Changing a minibinder against a Natronorubrum DUF7344 protein

The target was a DUF7344 domain-containing protein from Natronorubrum.

Target sequence: MTNNESGGLDGENGNESGGREKLSIDDATYILSSKRRRLAIDALSRDAPLTLRELADQAAALEYDTSVSELTGKERKRVKVSHTQTHLGELEDAGIMGVGDRGPIERGPAFENAVDILQELRNRCEVTEP

Starting binder sequence: MIRVRNGDLVAEINDVKISKRFTIEVDGLVTNEDELQDKAFNITEKAKEMGVSEEDIKNLEKALLAIIKAYQRKLRKGRRPKPAKLTVEVIQ

Here is the predicted structure of the unmutated complex.
Amino acid sequence: MTNNESGGLDGENGNESGGREKLSIDDATYILSSKRRRLAIDALSRDAPLTLRELADQAAALEYDTSVSELTGKERKRVKVSHTQTHLGELEDAGIMGVGDRGPIERGPAFENAVDILQELRNRCEVTEP
Amino acid sequence: MIRVRNGDLVAEINDVKISKRFTIEVDGLVTNEDELQDKAFNITEKAKEMGVSEEDIKNLEKALLAIIKAYQRKLRKGRRPKPAKLTVEVIQ
């Protein structure tokens, strides 16, 4: 759907209705500046909840434009390490994902807002990613 | 002491036991956050291939993570660090 009926989908002001949190401009610009954080959001938008391994594998498949079964061991590990090091914590701190101690990764209260903003960026910016 | 440098970003871990001295420099410039993380991953893998102890690897990973977070902090402030090499110096 390429229609930016951003207001039309909800009709009225929906920014606080329905339990969605909004990202600050600073959080949105920082979080969405990394391709890997964007692709992790894409992965979780396609299927949720996901284990860490599933999220990292699906994000890596998007990054390398391939299937999960065709990822090399190095590709899998590199992407997974980047997420465990920093990205998951940052996505959780921003309210985009829920990352429990060992539970699955879930969509957080700001997840839908992050997806909406990302879609708007891709609609308006030069697209350089899958 | 472990010192990790990316341009004017420096992370040092001073009070650690180091069993093996080494220096690693990865070819190419870091131009973005994802590339920094990839090069840091490659440094860690190279250190493992060199036979660096598990204790030294953990300290190296801590120093590399510190530089990654410093880079992210610059990005949070709306600044893009200049392209620069990533280097690691470990002194026993």
């Amino acid at each position: 759907m390429t229609n930016n009926e951003s207001g039309g989908l909800d009709g009225e002001n929906g920014n606080e209705s329905g339990g969605r949190e909004k990202l600050s401009i600073d959080d949105a610009t920082y979080i969405l500046s990394s391709k890997r954080r964007r692709l992790a959001i894409d992965a979780l938008s396609r299927d949720a909840p996901l284990t860490l391994r599933e999220l990292a594998d699906q994000a890596a498949a998007l990054e390398y434009d391939t299937s999960v079964s065709e990822l090399t061991g190095k590709e899998r590990k590199r992407v997974k390490v980047s997420h465990t090091q920093t990205h998951l914590g940052e996505l959780e701190d921003a309210g985009i994902m829920g990352v429990g101690d060992r539970g699955p990764i879930e969509r957080g209260p700001a997840f839908e807002n992050a997806v909406d903003i990302l879609q708007e960026l891709r609609n308006r910016c030069e697209v350089t990613e899958p | 002491m472990i010192r990790v440098r990316n341009g004017d970003l420096v992370a040092e871990i001073n009070d650690v036991k180091i069993s093996k001295r080494f220096t690693i420099e990865v070819d190419g410039l870091v131009t973005n956050e994802d590339e920094l993380q990839d090069k840091a991953f490659n440094i860690t893998e190279k250190a493992k291939e060199m036979g660096v102890s598990e204790e030294d690897i953990k300290n190296l990973e801590k120093a590399l993570l510190a530089i990654i977070k410093a880079y992210q902090r610059k990005l949070r402030k709306g600044r893009r660090p200049k392209p620069a090499k990533l280097t690691v110096e470990v002194i026993q």

All structures and outcomes here came from computer prediction, and none was measured by experiment.

Round 1 made the change I68V in the binder's second helix, and predicted affinity stayed about the same. I68 had only grazed the target's Q85 and T86, and the smaller valine still grazed T86. Elsewhere, binder Q37 lost a hydrogen bond to the backbone of target S82, and binder F41 lost contact with target V81, without evident cost. The starting design remained the parent sequence, the best so far and the basis for the next change.

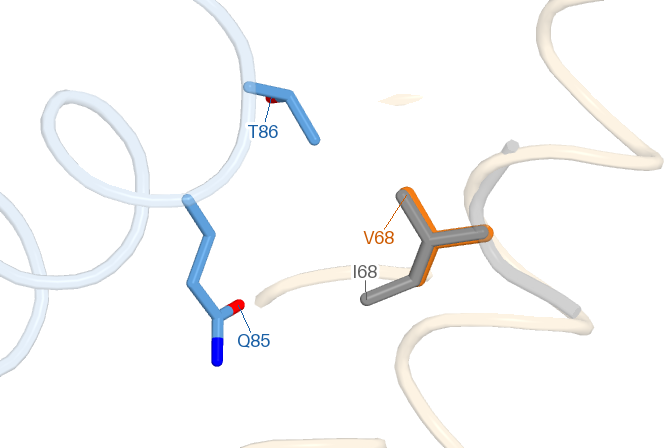
The binder change I68V beside target Q85 and T86, with the old side chain in gray, the new one in orange and target residues in blue. Dashes in these pictures mark polar contacts in a single prediction; the description keeps to bonds found in a majority of the models.

In round 2, K69Y left the modelled interface essentially unchanged, and it was not kept. Lysine and tyrosine both lay against target T86, so exchanging a positive charge for an aromatic ring appeared to offer nothing at this second-helix position.

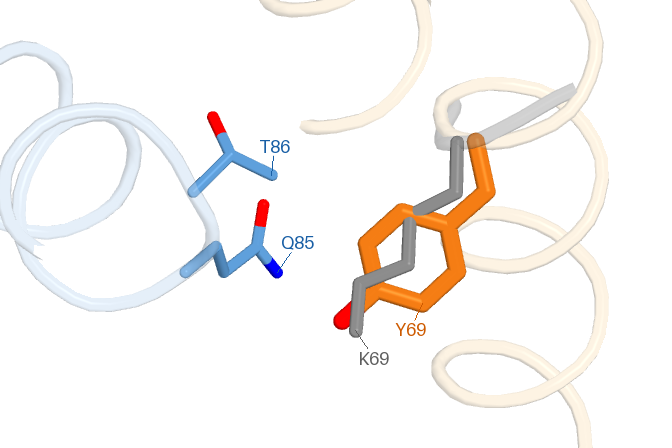
K69Y in the binder, with target Q85 and T86.

Round 3 combined I68V with R76E and gave a comparable predicted binder, so the parent sequence stood. R76, farther along the second helix, had rested on target Y30 and formed a salt bridge with target E90. Glutamate kept the Y30 contact but brought a like charge near E90. Binder R73 now paired with E90, which may have offset the loss.

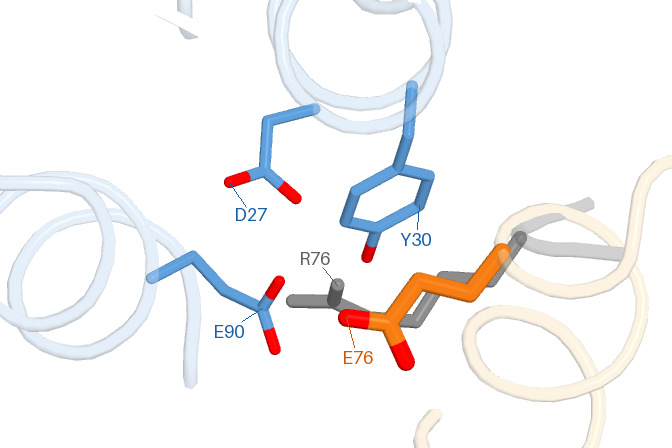
R76E near target D27, Y30 and E90.

With Q72L in round 4, predicted affinity decreased, and the change was discarded. From the second helix, Q72 had packed against target Y30 and T86 and made a hydrogen bond to T86. Leucine, whose side chain cannot form hydrogen bonds, kept only the packing on T86. Binder Q37 also lost its bond to target H87. A purely hydrophobic group seemed ill suited to this partly polar site.

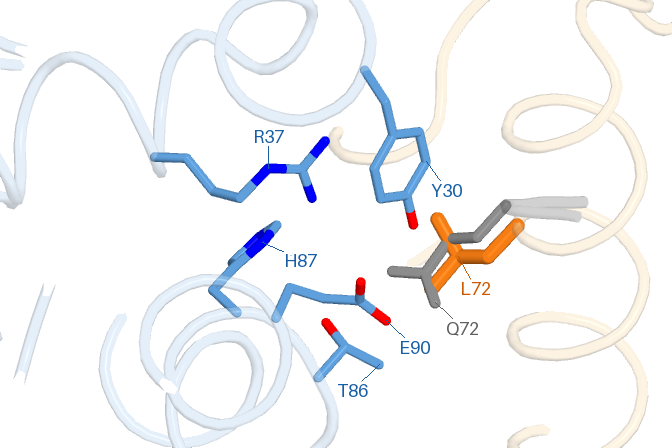
Q72L among target Y30, R37, T86, H87 and E90.

Round 5 tried N42Q in the first helix, which made no real difference to predicted affinity and was set aside. N42 had lightly touched the target's K74 and R78. Glutamine, longer but still neutral, made no lasting contact with the target.

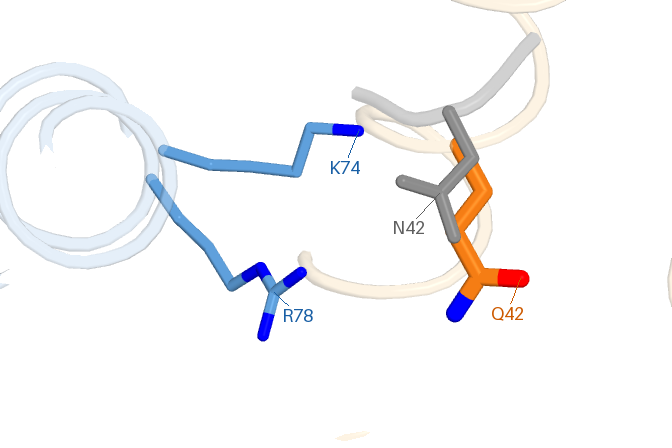
N42Q and the target residues K74 and R78.

Q72R, in round 6, produced a much poorer predicted binder and was rejected. Arginine kept the packing on target Y30 and T86 and gained a salt bridge with target E90, while losing the hydrogen bond to T86. The contacts alone did not explain so large a decline, though the longer side chain may have been hard to accommodate. A new salt bridge was no guarantee of a better design.

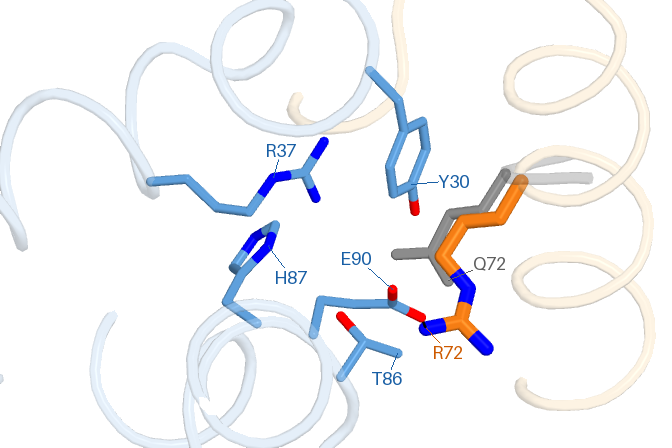
Q72R with target Y30, R37, T86, H87 and E90.

In round 7 the change was E33K, and the modelled interface deteriorated sharply. Binder E33, in the first helix, had formed a salt bridge with target R37, despite lying near the negative target E90. Lysine made a hydrogen bond to target T86 but set a positive charge beside R37, and binder Q72 lost its Y30 packing and its bond to T86. Turning attraction into repulsion was the likely cause, and E33 was retained.

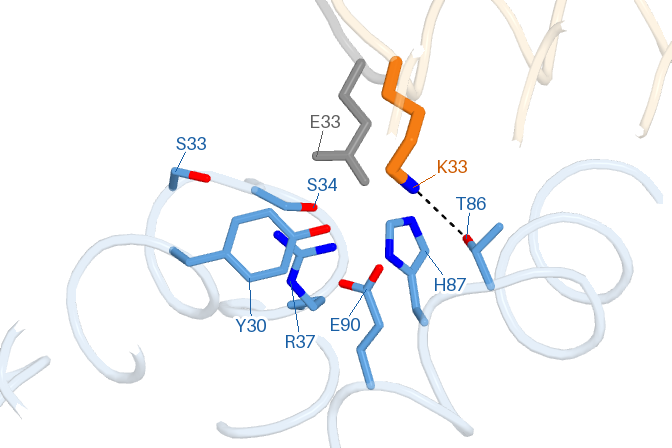
E33K with nearby target residues, including S34, R37, T86 and E90.

Round 8 introduced K69N, with little effect on predicted affinity, and the parent sequence stayed as it was. The shorter asparagine only brushed target T86. Together with the tyrosine result, this suggested that position 69 tolerated quite different side chains.

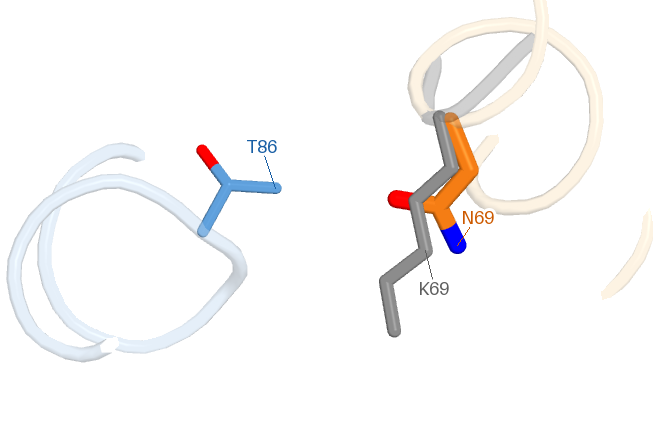
K69N next to target T86.

L65A, in round 9, made the design far less likely to bind, by the model, and was dropped. L65 in the second helix had packed against target Q85, whereas alanine had no steady contact with the target. The leucine's bulk probably filled space between the proteins, and it may also have supported the binder's own fold.

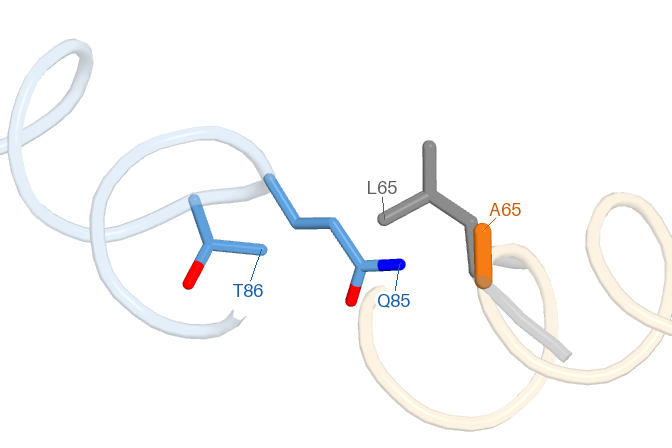
L65A beside target Q85 and T86.

Round 10 paired Q72W with L75I. Predicted affinity decreased greatly, and neither change was kept. Tryptophan packed against target T86, H87 and E90 but gave up the glutamine's Y30 contact and its hydrogen bond to T86. One turn along the helix, isoleucine rested on Y30 as leucine had. Trouble with a large side chain at 72 would agree with the arginine result, but the two changes could not be separated.

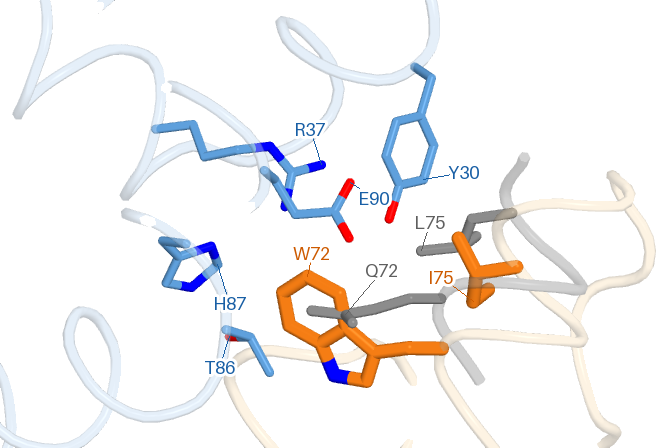
Q72W and L75I, with target Y30, R37, T86, H87 and E90.

In round 11, I68L with Q72T gave about the same predicted affinity as the parent sequence, which was retained. Threonine kept the contact with target Y30 but lost those with target T86, while leucine at 68 packed on T86 more fully than isoleucine had. The hydrogen bond from 72 was thus dispensable in this combination. A compact polar residue seemed acceptable there, although L68 may have compensated.

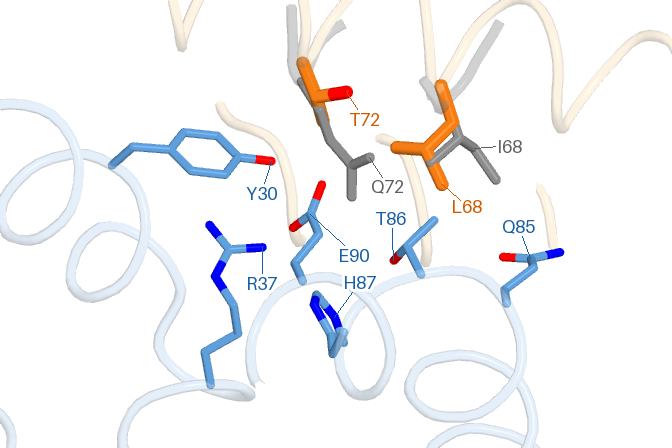
Q72T and I68L, with target Y30, R37, Q85, T86, H87 and E90.

Round 12 tested K48A in the first helix, and the modelled interface was neither better nor worse. Alanine removed a positive charge near target K77 and made no steady contact of its own. That repulsion was presumably weak, and the change was not adopted.

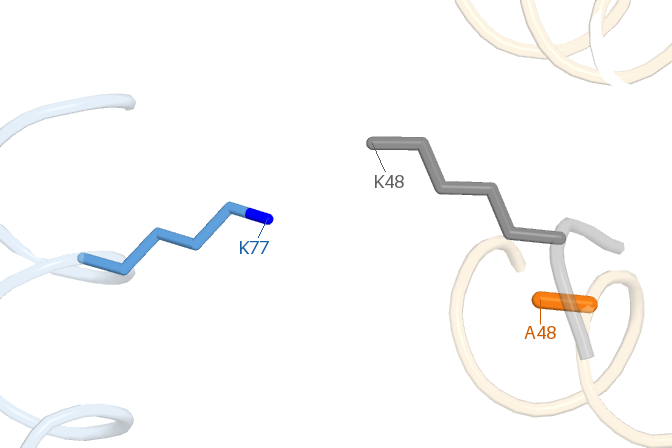
K48A and target K77.

The binder change Q37R, in round 13, decreased predicted affinity and was rejected. From the first helix, Q37 had packed on target S82 and H87 and formed hydrogen bonds with T86, H87 and the S82 backbone. Arginine bonded to target Q85 and T86 and packed on T86 and H87, but lost S82. Its length, or its charge near the target's own arginines, may have been a poor match.

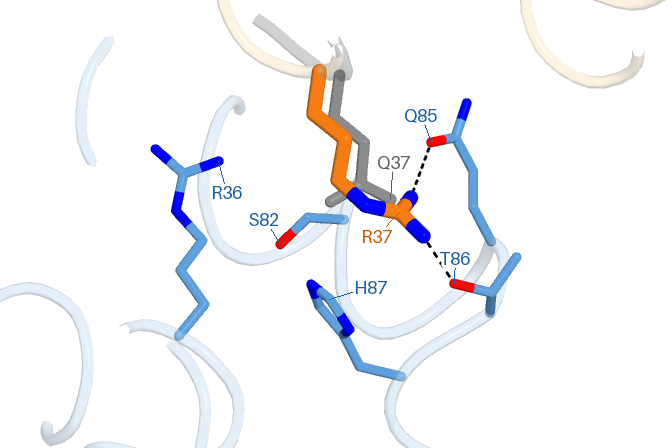
Binder Q37R among target R36, S82, Q85, T86 and H87.

Round 14 combined D34T and L75F, yielding a poorer predicted binder that was not pursued. Binder D34, in the first helix, had made a hydrogen bond to target S34, a loop residue, and packed against target R36. Threonine kept only the packing. Phenylalanine at 75 touched target S33 as well as Y30, while binder R76 lost its salt bridge with target E90. Either change could have been responsible.

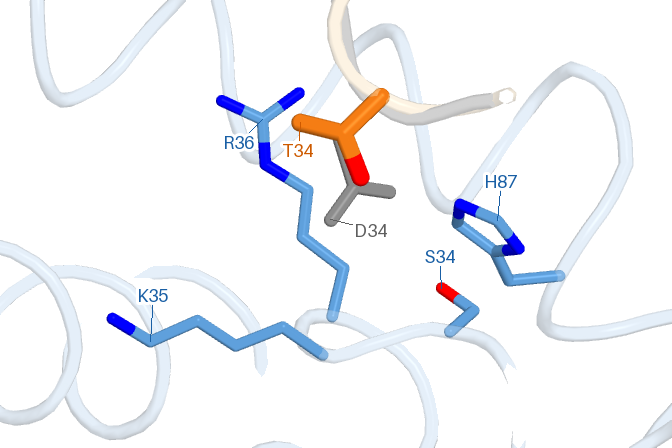
Binder D34T beside target S34, K35, R36 and H87.

In round 15, N42D and A66L were made together, and predicted affinity increased. This design became the parent sequence. Where asparagine had only brushed target K74 and R78, aspartate formed salt bridges with both. Position 66, in the second helix, had no steady target contact as either alanine or leucine. A negative charge facing this basic patch was the more plausible explanation, particularly as neutral glutamine had brought no gain, but A66L might have contributed through the binder's fold.

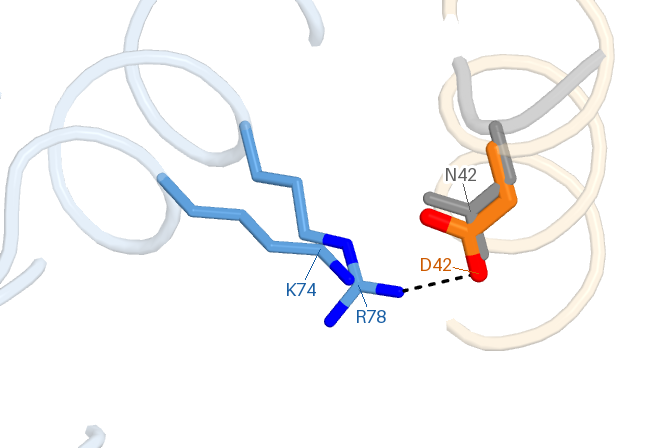
N42D with target K74 and R78.

Round 16 applied D42L and R76A to the new parent sequence. The modelled interface deteriorated, and both were discarded. Leucine lost the salt bridges with target K74 and R78 and scarcely reached K74. R76, which in this parent paired with both D27 and E90 of the target, became an alanine that only touched target Y30. Lost charge pairing probably explained the decline, though the share of each change was unknown.

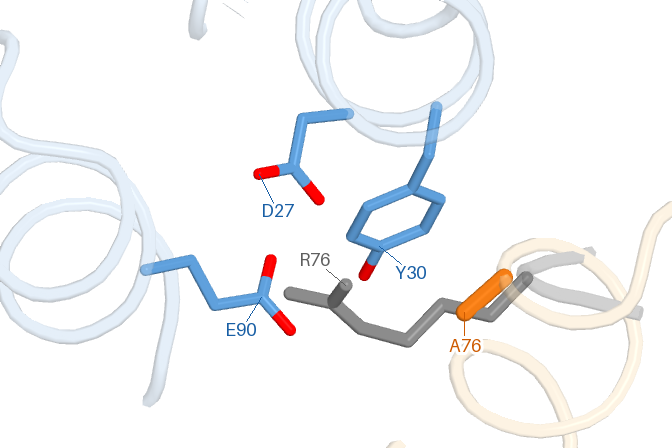
R76A near target D27, Y30 and E90.

D34E and D38Q, in round 17, gave a far poorer predicted binder and were not kept. Binder D34 had formed hydrogen bonds with target S34 and the backbone of target K35 and R36, and the longer glutamate lost the bond to R36. Binder D38, a turn along the first helix, had formed salt bridges with target R36 and R78, whereas glutamine merely packed on R78. Binder D42 also lost its pairing with target K74. Removing a negative charge from between arginines was a likely cause, but neither change was tested alone.

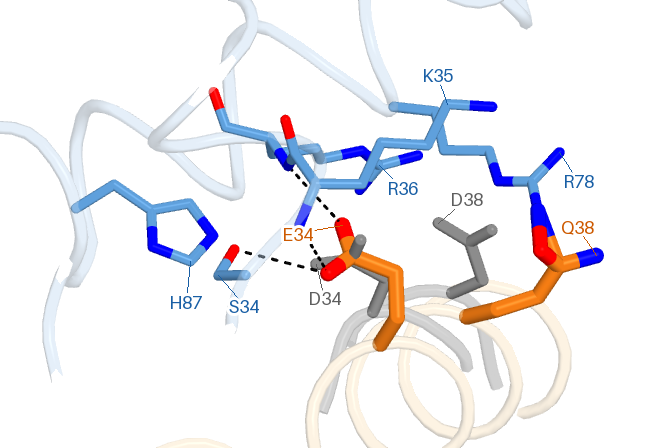
D34E and D38Q, with target S34, K35, R36, R78 and H87.

Round 18 made the change Q37H, and the modelled interface improved, so it was carried forward. In the parent sequence, glutamine had packed on target S82 and bonded to target T86 and H87. Histidine kept the S82 contact and the bond to T86, and added packing on T86. It gave up H87, which instead gained a hydrogen bond from binder D34 and packing from binder E33. E33 also no longer lay close to target E90. A compact polar ring appeared to fit this site better than either glutamine or arginine.

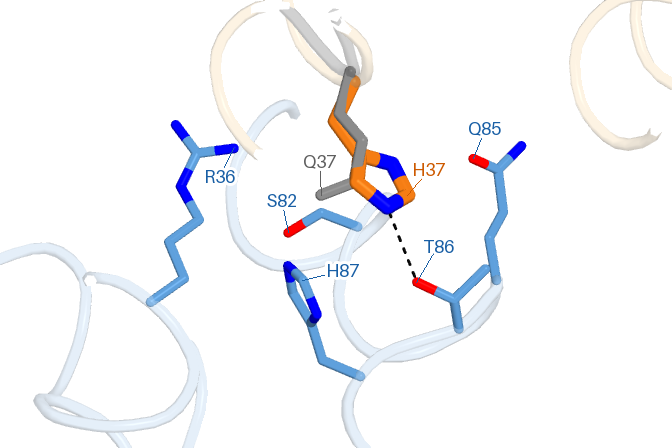
Q37H among target R36, S82, Q85, T86 and H87.

The best design overall carried Q37H, N42D and A66L. It was a better predicted binder than the starting design, and its interface was modelled with confidence.

Final binder sequence: MIRVRNGDLVAEINDVKISKRFTIEVDGLVTNEDELHDKAFDITEKAKEMGVSEEDIKNLEKALLLIIKAYQRKLRKGRRPKPAKLTVEVIQ

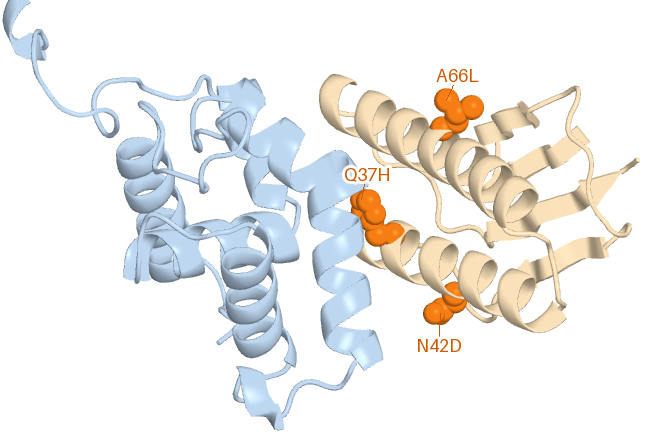
The whole final complex, with the target in pale blue, the binder in pale orange and the side chains that differ from the start as orange spheres.

For this target, the predictions favored an acidic first helix facing the target's basic residues: binder E33 against R37, D38 against R36 and R78, and D42 against K74 and R78. They also favored a short aspartate at binder position 34, bonding around the target's S34 loop, and histidine at 37, against target S82 and T86. The evidence for 34, 38 and 42 came largely from paired changes. Binder F41 packed on target K77, R78 and V81 but was never varied.

In the second helix, the predictions favored leucine's bulk at 65 against target Q85, and a modestly sized polar residue at 72 beside target Y30 and T86. Binder L75 and R76 covered Y30, with R76 also pairing with target D27 and E90, though neither was changed alone. Positions 48, 68 and 69 tolerated the changes tried. The changes to avoid, by the model, were lysine at 33, arginine at 37, alanine at 65, leucine or large side chains at 72, and probably any loss of negative charge opposite the target's basic patch.